# Mutations in a minibinder against eukaryotic translation initiation factor 4E type 2

The binder, a three-helix protein of 75 residues, covered a surface of eukaryotic translation initiation factor 4E type 2 made of loops and neighbouring strands, with several arginines among them. All structures and binding effects described here were predicted by computation, and none was measured in a laboratory.

Target sequence: MPHTVSVESNASYTVSVESNTVSPAAGEHPLQYNYTLWYSRRTPSRPANTQSYEQNIRQIGTVASVEQFWKFYSHLVRPGDLTGHSDFHLFKEGIKPMWEDEANKNGGKWIIRLRKGLASRFWENIILAMLGEQFMVGEEICGVVVSIRFQEDILSIWNKTASDQVTTSRIRDTLRRVLNLPPNTIMEYKTHNDSLKDNSSFRNTKITL

Starting binder sequence: MSEEEKKEREEEDKILIEIVAQLLMAKHKVKEMGLLNIKLYHAVVDEINDLMGKYGDEETYRKAEKEFERRLAAQ

Predicted structure:
């Protein structure tokens, strides 16, 4: 069964995902969880109404082993080469990279702001730490997001229980170590509810259906 | 692709470029104030990213940066 994964620099990914079950092949090294990569891009728009911006999000593929991951990853565009308003999301299979998902609704994220030029290296380091189970917080990790923006890029890691301070502190401490962050690096934790409030400015809250 | 639609788009681009150039100036001034205003600095960065994600593209951002640099040089 052929699987085709392609990454185009200007908008969208074309993915053929034909299996409901992804598992390691014989002799491969299993990951602790299957992970699904998603890509999203906001297409700018100038209508006077509630459709002034749309975000297209697509599943790119799911991996179950170290070998599947590297084969998949080696063909991806690096985050630093993306343009516009684009995101990569690497989430445990079955968890949508959206706050509405059952796994995310009580959760939150650590946020690190990156100068332009750092996104590709930091993305690689954080995803390898996640795939290698370096955070040591049980099942709390949902996924990681790298967000390419015009000013600063953003790296984030999502966990299930925002109110669990032991868990969130361990995630923070692990991030400092695996990313080799300087001690003065600002790290910010936001609950998904707080993120929704921040995005609820009059320009961002145009439709309630 | 009417002539009127083209003129409206050009005017909207000018407005966006003006707003983003002003936000870049604000970002610069907040950074010069130092550590006292890191939250305000991040708020300005976030607003630039949001406006550009909603309404902008690479060309309008480049023009806004050029306008910011022109104003900065004139101070």
């Amino acid at each position: 069964m052929p699987h085709t994964v392609s990454v185009e620099s200007n908008a969208s990914y074309t993915v053929s995902v034909e299996s409901n079950t992804v598992s390691p092949a014989a002799g491969e090294h299993p990951l602790q969880y299957n992970y699904t990569l998603w890509y999203s891009r906001r297409t700018p728009s100038r209508p006077a109404n509630t459709q002034s911006y749309e975000q297209n999000i697509r599943q790119i593929g799911t991996v179950a082993s170290v070998e599947q991951f590297w084969k998949f990853y080696s063909h991806l565009v690096r985050p630093g080469d993306l343009t516009g308003h684009s995101d990569f999301h690497l989430f445990k299979e079955g968890i949508k990279p959206m706050w509405e998902d059952e796994a995310n609704k009580n959760g939150g994220k650590w946020i690190i702001r990156l100068r332009k030029g750092l996104a590709s290296r930091f993305w690689e380091n954080i995803i390898l730490a996640m795939l290698g189970e370096q955070f040591m917080v049980g099942e709390e990790i949902c996924g990681v997001v790298v967000s390419i923006r015009f000013q600063e890029d953003i790296l984030s890691i999502w966990n299930k229980t925002a109110s669990d301070q032991v868990t969130t502190s361990r995630i923070r401490d692990t991030l400092r170590r695996v990313l080799n962050l300087p001690p003065n690096t600002i790290m910010e934790y936001k609950t998904h509810n707080d993120s929704l409030k921040d995005n609820s400015s009059f320009r961002n809250t145009k439709i309630t259906l | 692709m009417s002539e009127e639609e083209k003129k409206e788009r050009e005017e909207e681009d000018k407005i966006l470029i003006e707003i983003v150039a002003q936000l870049l100036m604000a970002k610069h001034k907040v950074k010069e104030m130092g550590l006292l205003n890191i939250k305000l600095y991040h708020a300005v960065v976030d607003e630039i990213n949001d406006l550009m994600g909603k309404y902008g593209d690479e060309e309008t951002y480049r023009k806004a940066e050029k306008e910011f640099e022109r104003r900065l040089a004139a101070q």

At the start, binder helix 2 ran past target Arg113, the Arg149–Glu152 loop and the Pro44–Ala48 loop. Helix 1 reached target Arg46 and Gln151, and helix 3 reached Gly84, Phe150 and Gln151. Each candidate was made from, and compared with, the best design up to that point, called the reference.

## N49D

The candidate carrying N49D, in helix 2, ranked higher than the starting design and became the reference. Binder Asn49 had hydrogen-bonded to the backbone of target Phe150, Gln151 and Glu152. Asp49 kept the bonds to Phe150 and Gln151 and lay against Phe150 as well as Arg149 and Gln151. Aspartate has nearly the shape of asparagine, and its negative charge may have suited backbone amides next to an arginine.

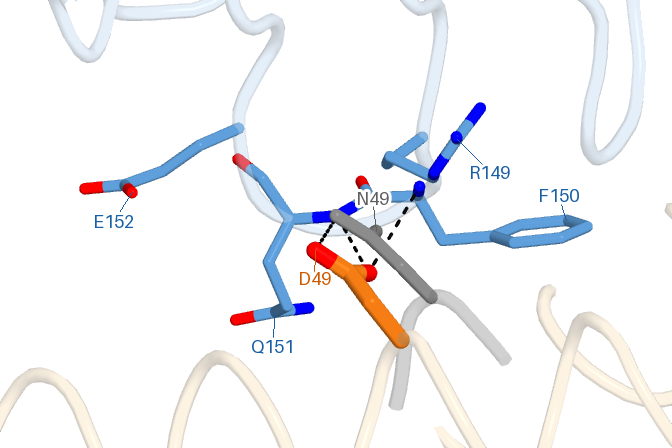
N49D beside target Arg149, Phe150, Gln151 and Glu152, with the old side chain in gray, the new one in orange and target residues in blue. Each close-up shows one of several predicted models, with close polar atoms joined by dashes; only those that persist from model to model count as bonds in the text.

## D46E

With D46E in helix 2, the design ranked lower, and the mutation was dropped. Binder Glu46 preserved the salt bridge that Asp46 had made with target Arg113, added one with Arg203 and rested against Phe202 and Arg203. These apparent gains did not explain the decline.

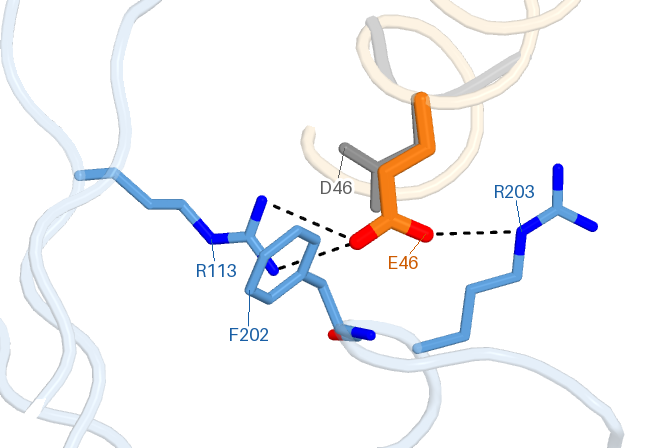
D46E with target Arg113, Phe202 and Arg203.

## D46N

D46N also ranked lower, so the binder kept Asp46. The neutral amide reduced the salt bridge with target Arg113 to a hydrogen bond, and binder Asp49 lost its contact with target Phe150 and its bond to the Gln151 backbone. Either the missing charge pair or this nearby disturbance could have contributed.

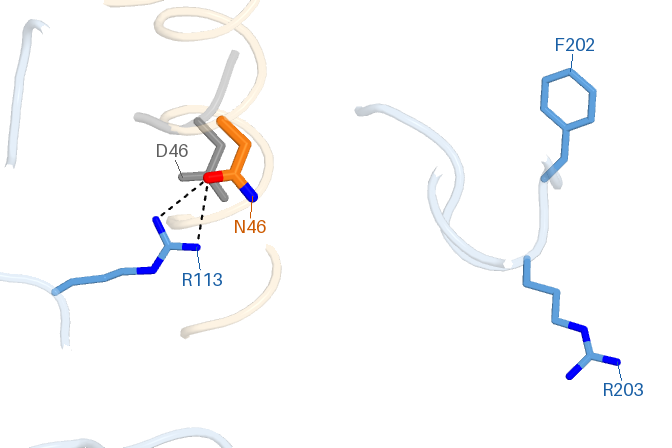
D46N with target Arg113, Phe202 and Arg203.

## A43S

A43S, in helix 2, left the ranking essentially unchanged and was not retained. Neither alanine nor serine made a lasting contact with the target, so the added hydroxyl presumably had little to offer.

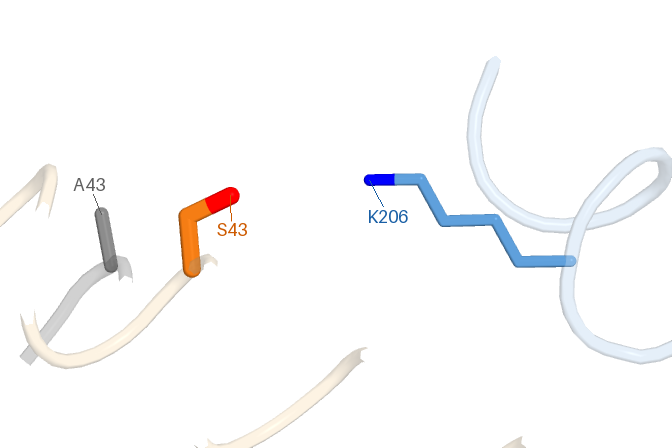
A43S near target Lys206.

## E58K

The helix 3 charge reversal E58K ranked far lower and was discarded. Binder Glu58 had sat against target Thr83 and hydrogen-bonded to the Gly84 backbone, whereas Lys58 only grazed Phe150. A lysine side chain cannot accept a hydrogen bond as a carboxylate does, so the mutation probably removed an anchor for helix 3 while bringing positive charge to an arginine-rich surface.

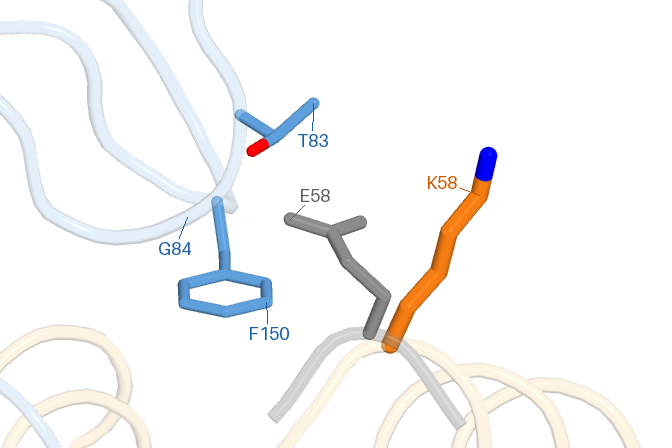
E58K with target Thr83, Gly84 and Phe150.

## K54A and Y61Q

Together, K54A in helix 2 and Y61Q in helix 3 ranked higher, and both entered the reference. Binder Ala54 kept the main-chain hydrogen bond with target Ser45, which did not involve the lysine side chain. Binder Gln61 stayed against target Phe150 but exchanged the tyrosine's hydrogen bond to Gln151 for one to the Phe150 backbone. Elsewhere, binder Glu12 gained a salt bridge with target Arg46, and binder Asp50 lost one with Arg42. The improvement could not be assigned to either mutation alone.

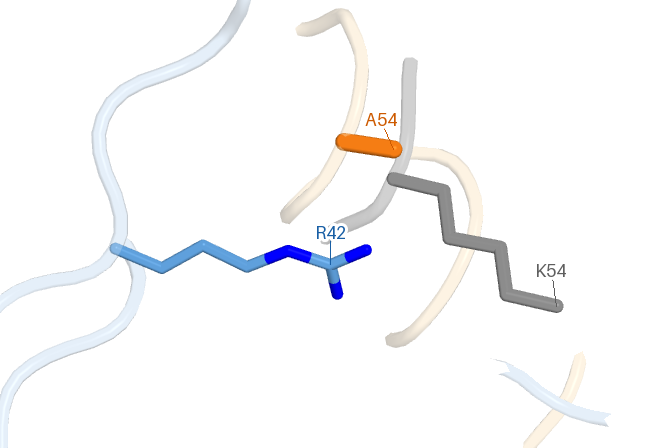
K54A beside target Arg42.

## H42Q and D46Y

The helix 2 pair H42Q and D46Y ranked about level with the reference and was not adopted. Binder Tyr46 gave up the salt bridge with target Arg113, but also removed a negative charge from beside Glu152 and remained against Arg203. Binder Gln42 touched target Arg113, as the histidine had, and added a hydrogen bond to Glu188. Gains and losses may have cancelled.

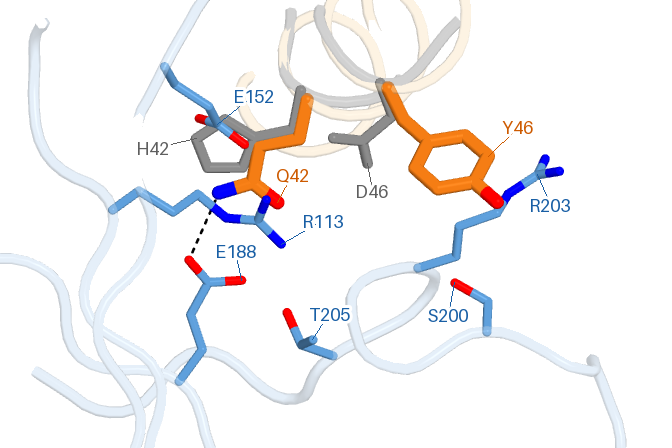
D46Y and H42Q with target Arg113, Glu152, Glu188, Ser200, Arg203 and Thr205.

## Y41R

Y41R, in helix 2, ranked far lower and was rejected. Binder Tyr41 had made no persistent target contact, and the candidate could not be placed reliably on the target, so contacts offered no explanation. The ring may have supported the binder's own fold.

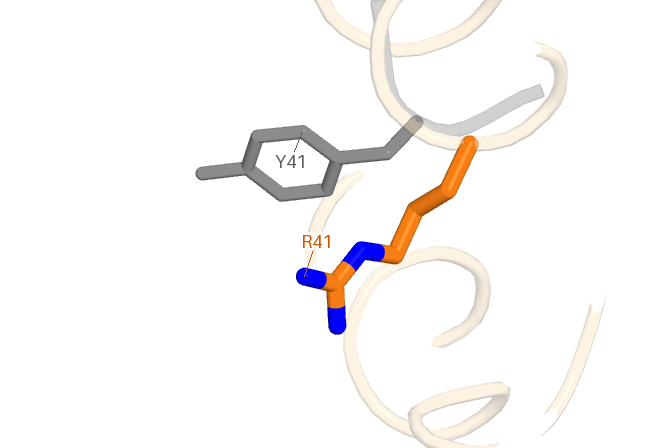
Y41R, with the candidate laid onto the reference pose and no target residue close enough to draw.

## E65M

Introducing E65M into helix 3 gave a candidate that ranked higher and became the reference. Binder Glu65 had only brushed target Gln151, whereas Met65 settled against Phe150. Binder Ile48 also gained contact with Phe150, and binder Leu24 with Gln151. Better nonpolar cover for the aromatic ring plausibly outweighed the loss of binder Glu12's salt bridge to target Arg46 and binder Gln61's bond to the Phe150 backbone.

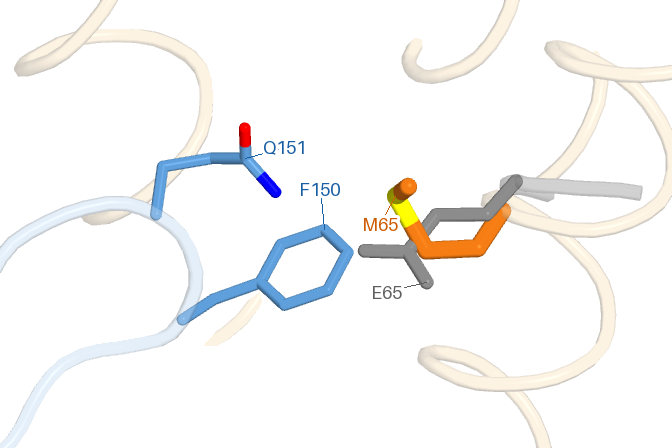
E65M with target Phe150 and Gln151.

## L36S

The ranking hardly moved with L36S, which was not carried forward. This binder loop position engaged the target with neither side chain, consistent with its tolerance of a small polar residue.

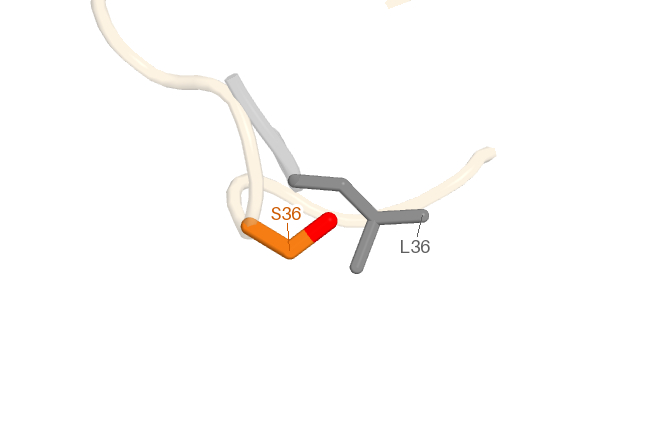
L36S, with no target residue close enough to draw.

## Q61F

Q61F ranked far lower, and Gln61 stayed in helix 3. Binder Phe61 contacted target Gln151 in addition to Phe150, but binder Leu24 lost Gln151, Ile48 lost Phe150, and Asp49 lost a bond to the target Glu152 backbone that was present in the reference. A rigid ring without the polar group of glutamine or tyrosine may have disturbed how its neighbours fitted the loop.

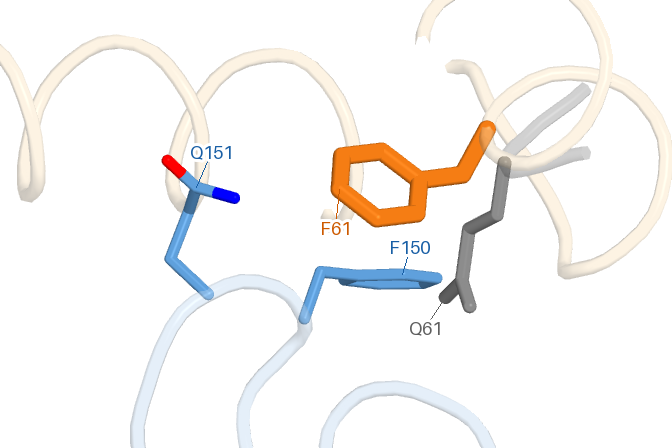
Q61F with target Phe150 and Gln151.

## A54Y

A54Y, in helix 2, ranked on a par with the reference, which kept Ala54. Binder Tyr54 leaned on target Arg42 and retained the main-chain bond with Ser45. That bond had thus persisted with lysine, alanine and tyrosine, suggesting that it depended little on the side chain.

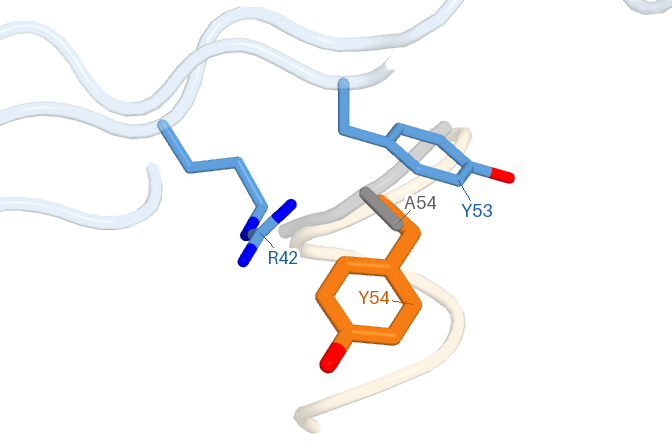
A54Y with target Arg42 and Tyr53.

## V45I

No appreciable change in rank followed V45I in helix 2, and it was set aside. Binder Ile45 met target Glu152 just as valine had, and the extra methyl group found no new partner.

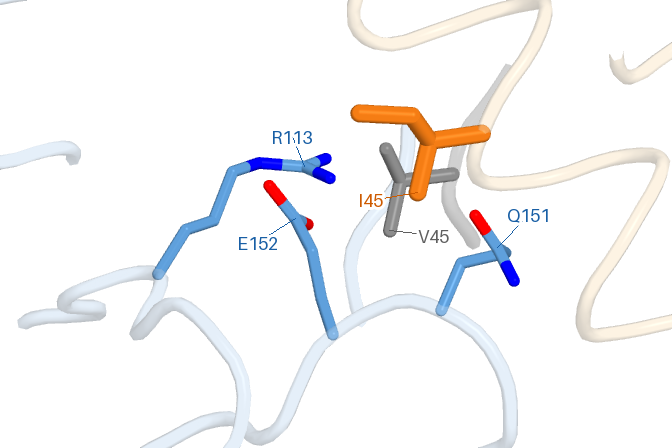
V45I with target Arg113, Gln151 and Glu152.

## K27T

The candidate with K27T in helix 1 ranked far lower and was dropped. Binder Lys27 had hydrogen-bonded to target Gln151, while Thr27, probably too short to reach, made no consistent contact. Binder Val20 and Leu24 gained contact with target Phe150, but binder Ile48 lost Gln151, and Asp49 lost Arg149 and its bond to the Glu152 backbone. The lysine may therefore have helped align the binder with this loop.

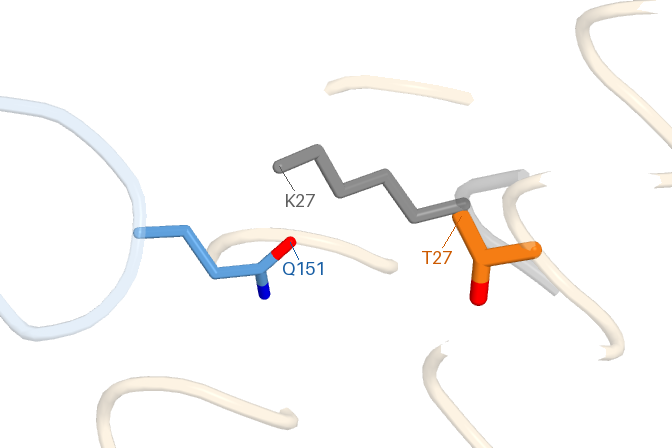
K27T with target Gln151.

## Y55A

Y55A, in helix 2, ranked far lower and was not kept. Binder Tyr55 had only skimmed target Pro44, Ser45 and Arg46, yet with alanine these contacts vanished and the binder shifted on the target. The large ring may have steadied the binder's position or fold more than its light contacts implied.

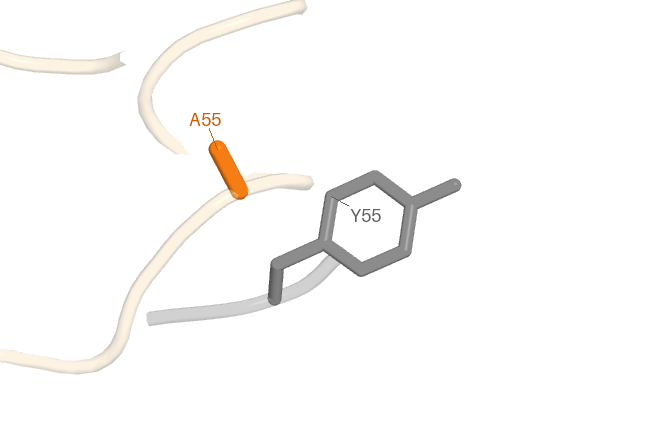
Y55A, with the reference binder laid onto the candidate's pose and no target residue close enough to draw.

## I38E and V45S

Combining I38E and V45S in helix 2 gave a lower rank, and neither was retained. Binder Glu38 made marginal contact with target Ile186, where Ile38 had made no stable contact in the reference. Binder Ser45 remained against target Glu152, which binder His42 now also engaged, while binder Leu24 lost target Gln151. Both mutations removed hydrophobic surface, a possible cause, but their effects could not be separated.

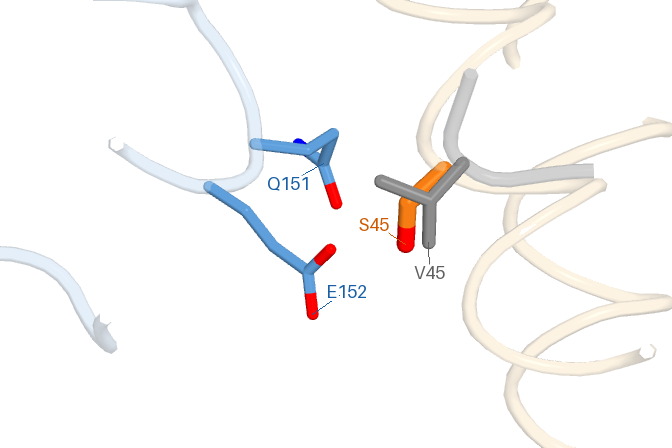
V45S with target Gln151 and Glu152.

## V20F and D49T

With V20F in helix 1 and D49T in helix 2, the candidate ranked far lower, and the reference stood. Binder Val20 had lightly touched target Phe150, and Asp49 had nestled against Arg149, Phe150 and Gln151 while bonding to the loop's backbone. No dependable arrangement of the new complex emerged. Crowding by phenylalanine, loss of the carboxylate, or both could have been responsible.

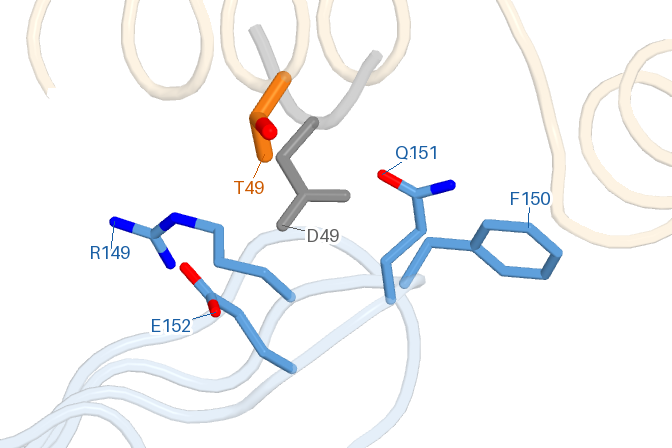
D49T with target Arg149, Phe150, Gln151 and Glu152.

## The design with N49D, K54A, Y61Q and E65M

The best design overall carried N49D, K54A, Y61Q and E65M. It ranked far higher than the starting design, and its interface was predicted with confidence.

Final binder sequence: MSEEEKKEREEEDKILIEIVAQLLMAKHKVKEMGLLNIKLYHAVVDEIDDLMGAYGDEETQRKAMKEFERRLAAQ

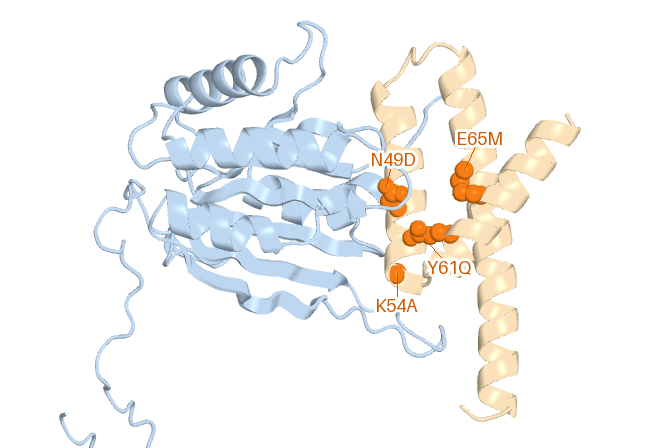
The whole final complex, with the target in pale blue, the binder in pale orange and the side chains that differ from the start as orange spheres.

The predictions favored a binder that surrounded the target's Arg149–Glu152 loop. Aspartate at binder position 49 bonded to the loop's backbone, and the long donor Lys27 reached target Gln151. The binder's nonpolar Ile48, Met52 and Met65 covered target Phe150, alongside a flexible, polar Gln61. Valine and isoleucine served about equally at position 45.

Beyond this loop, the predictions favored glutamate at binder position 58, which in the final design engaged target Arg41, Thr83 and Gly84. Aspartate at 46, opposite target Arg113, was preferred to glutamate or asparagine, although tyrosine was tolerated together with Gln42. Binder positions 36, 43 and 54 accepted the single substitutions tried.

The changes to avoid, by these predictions, were a positive charge at binder position 58, a short side chain at 27, phenylalanine at 61, and the pairs I38E with V45S and V20F with D49T. Binder Tyr41 and Tyr55 were also best left in place, despite making little or no contact with the target.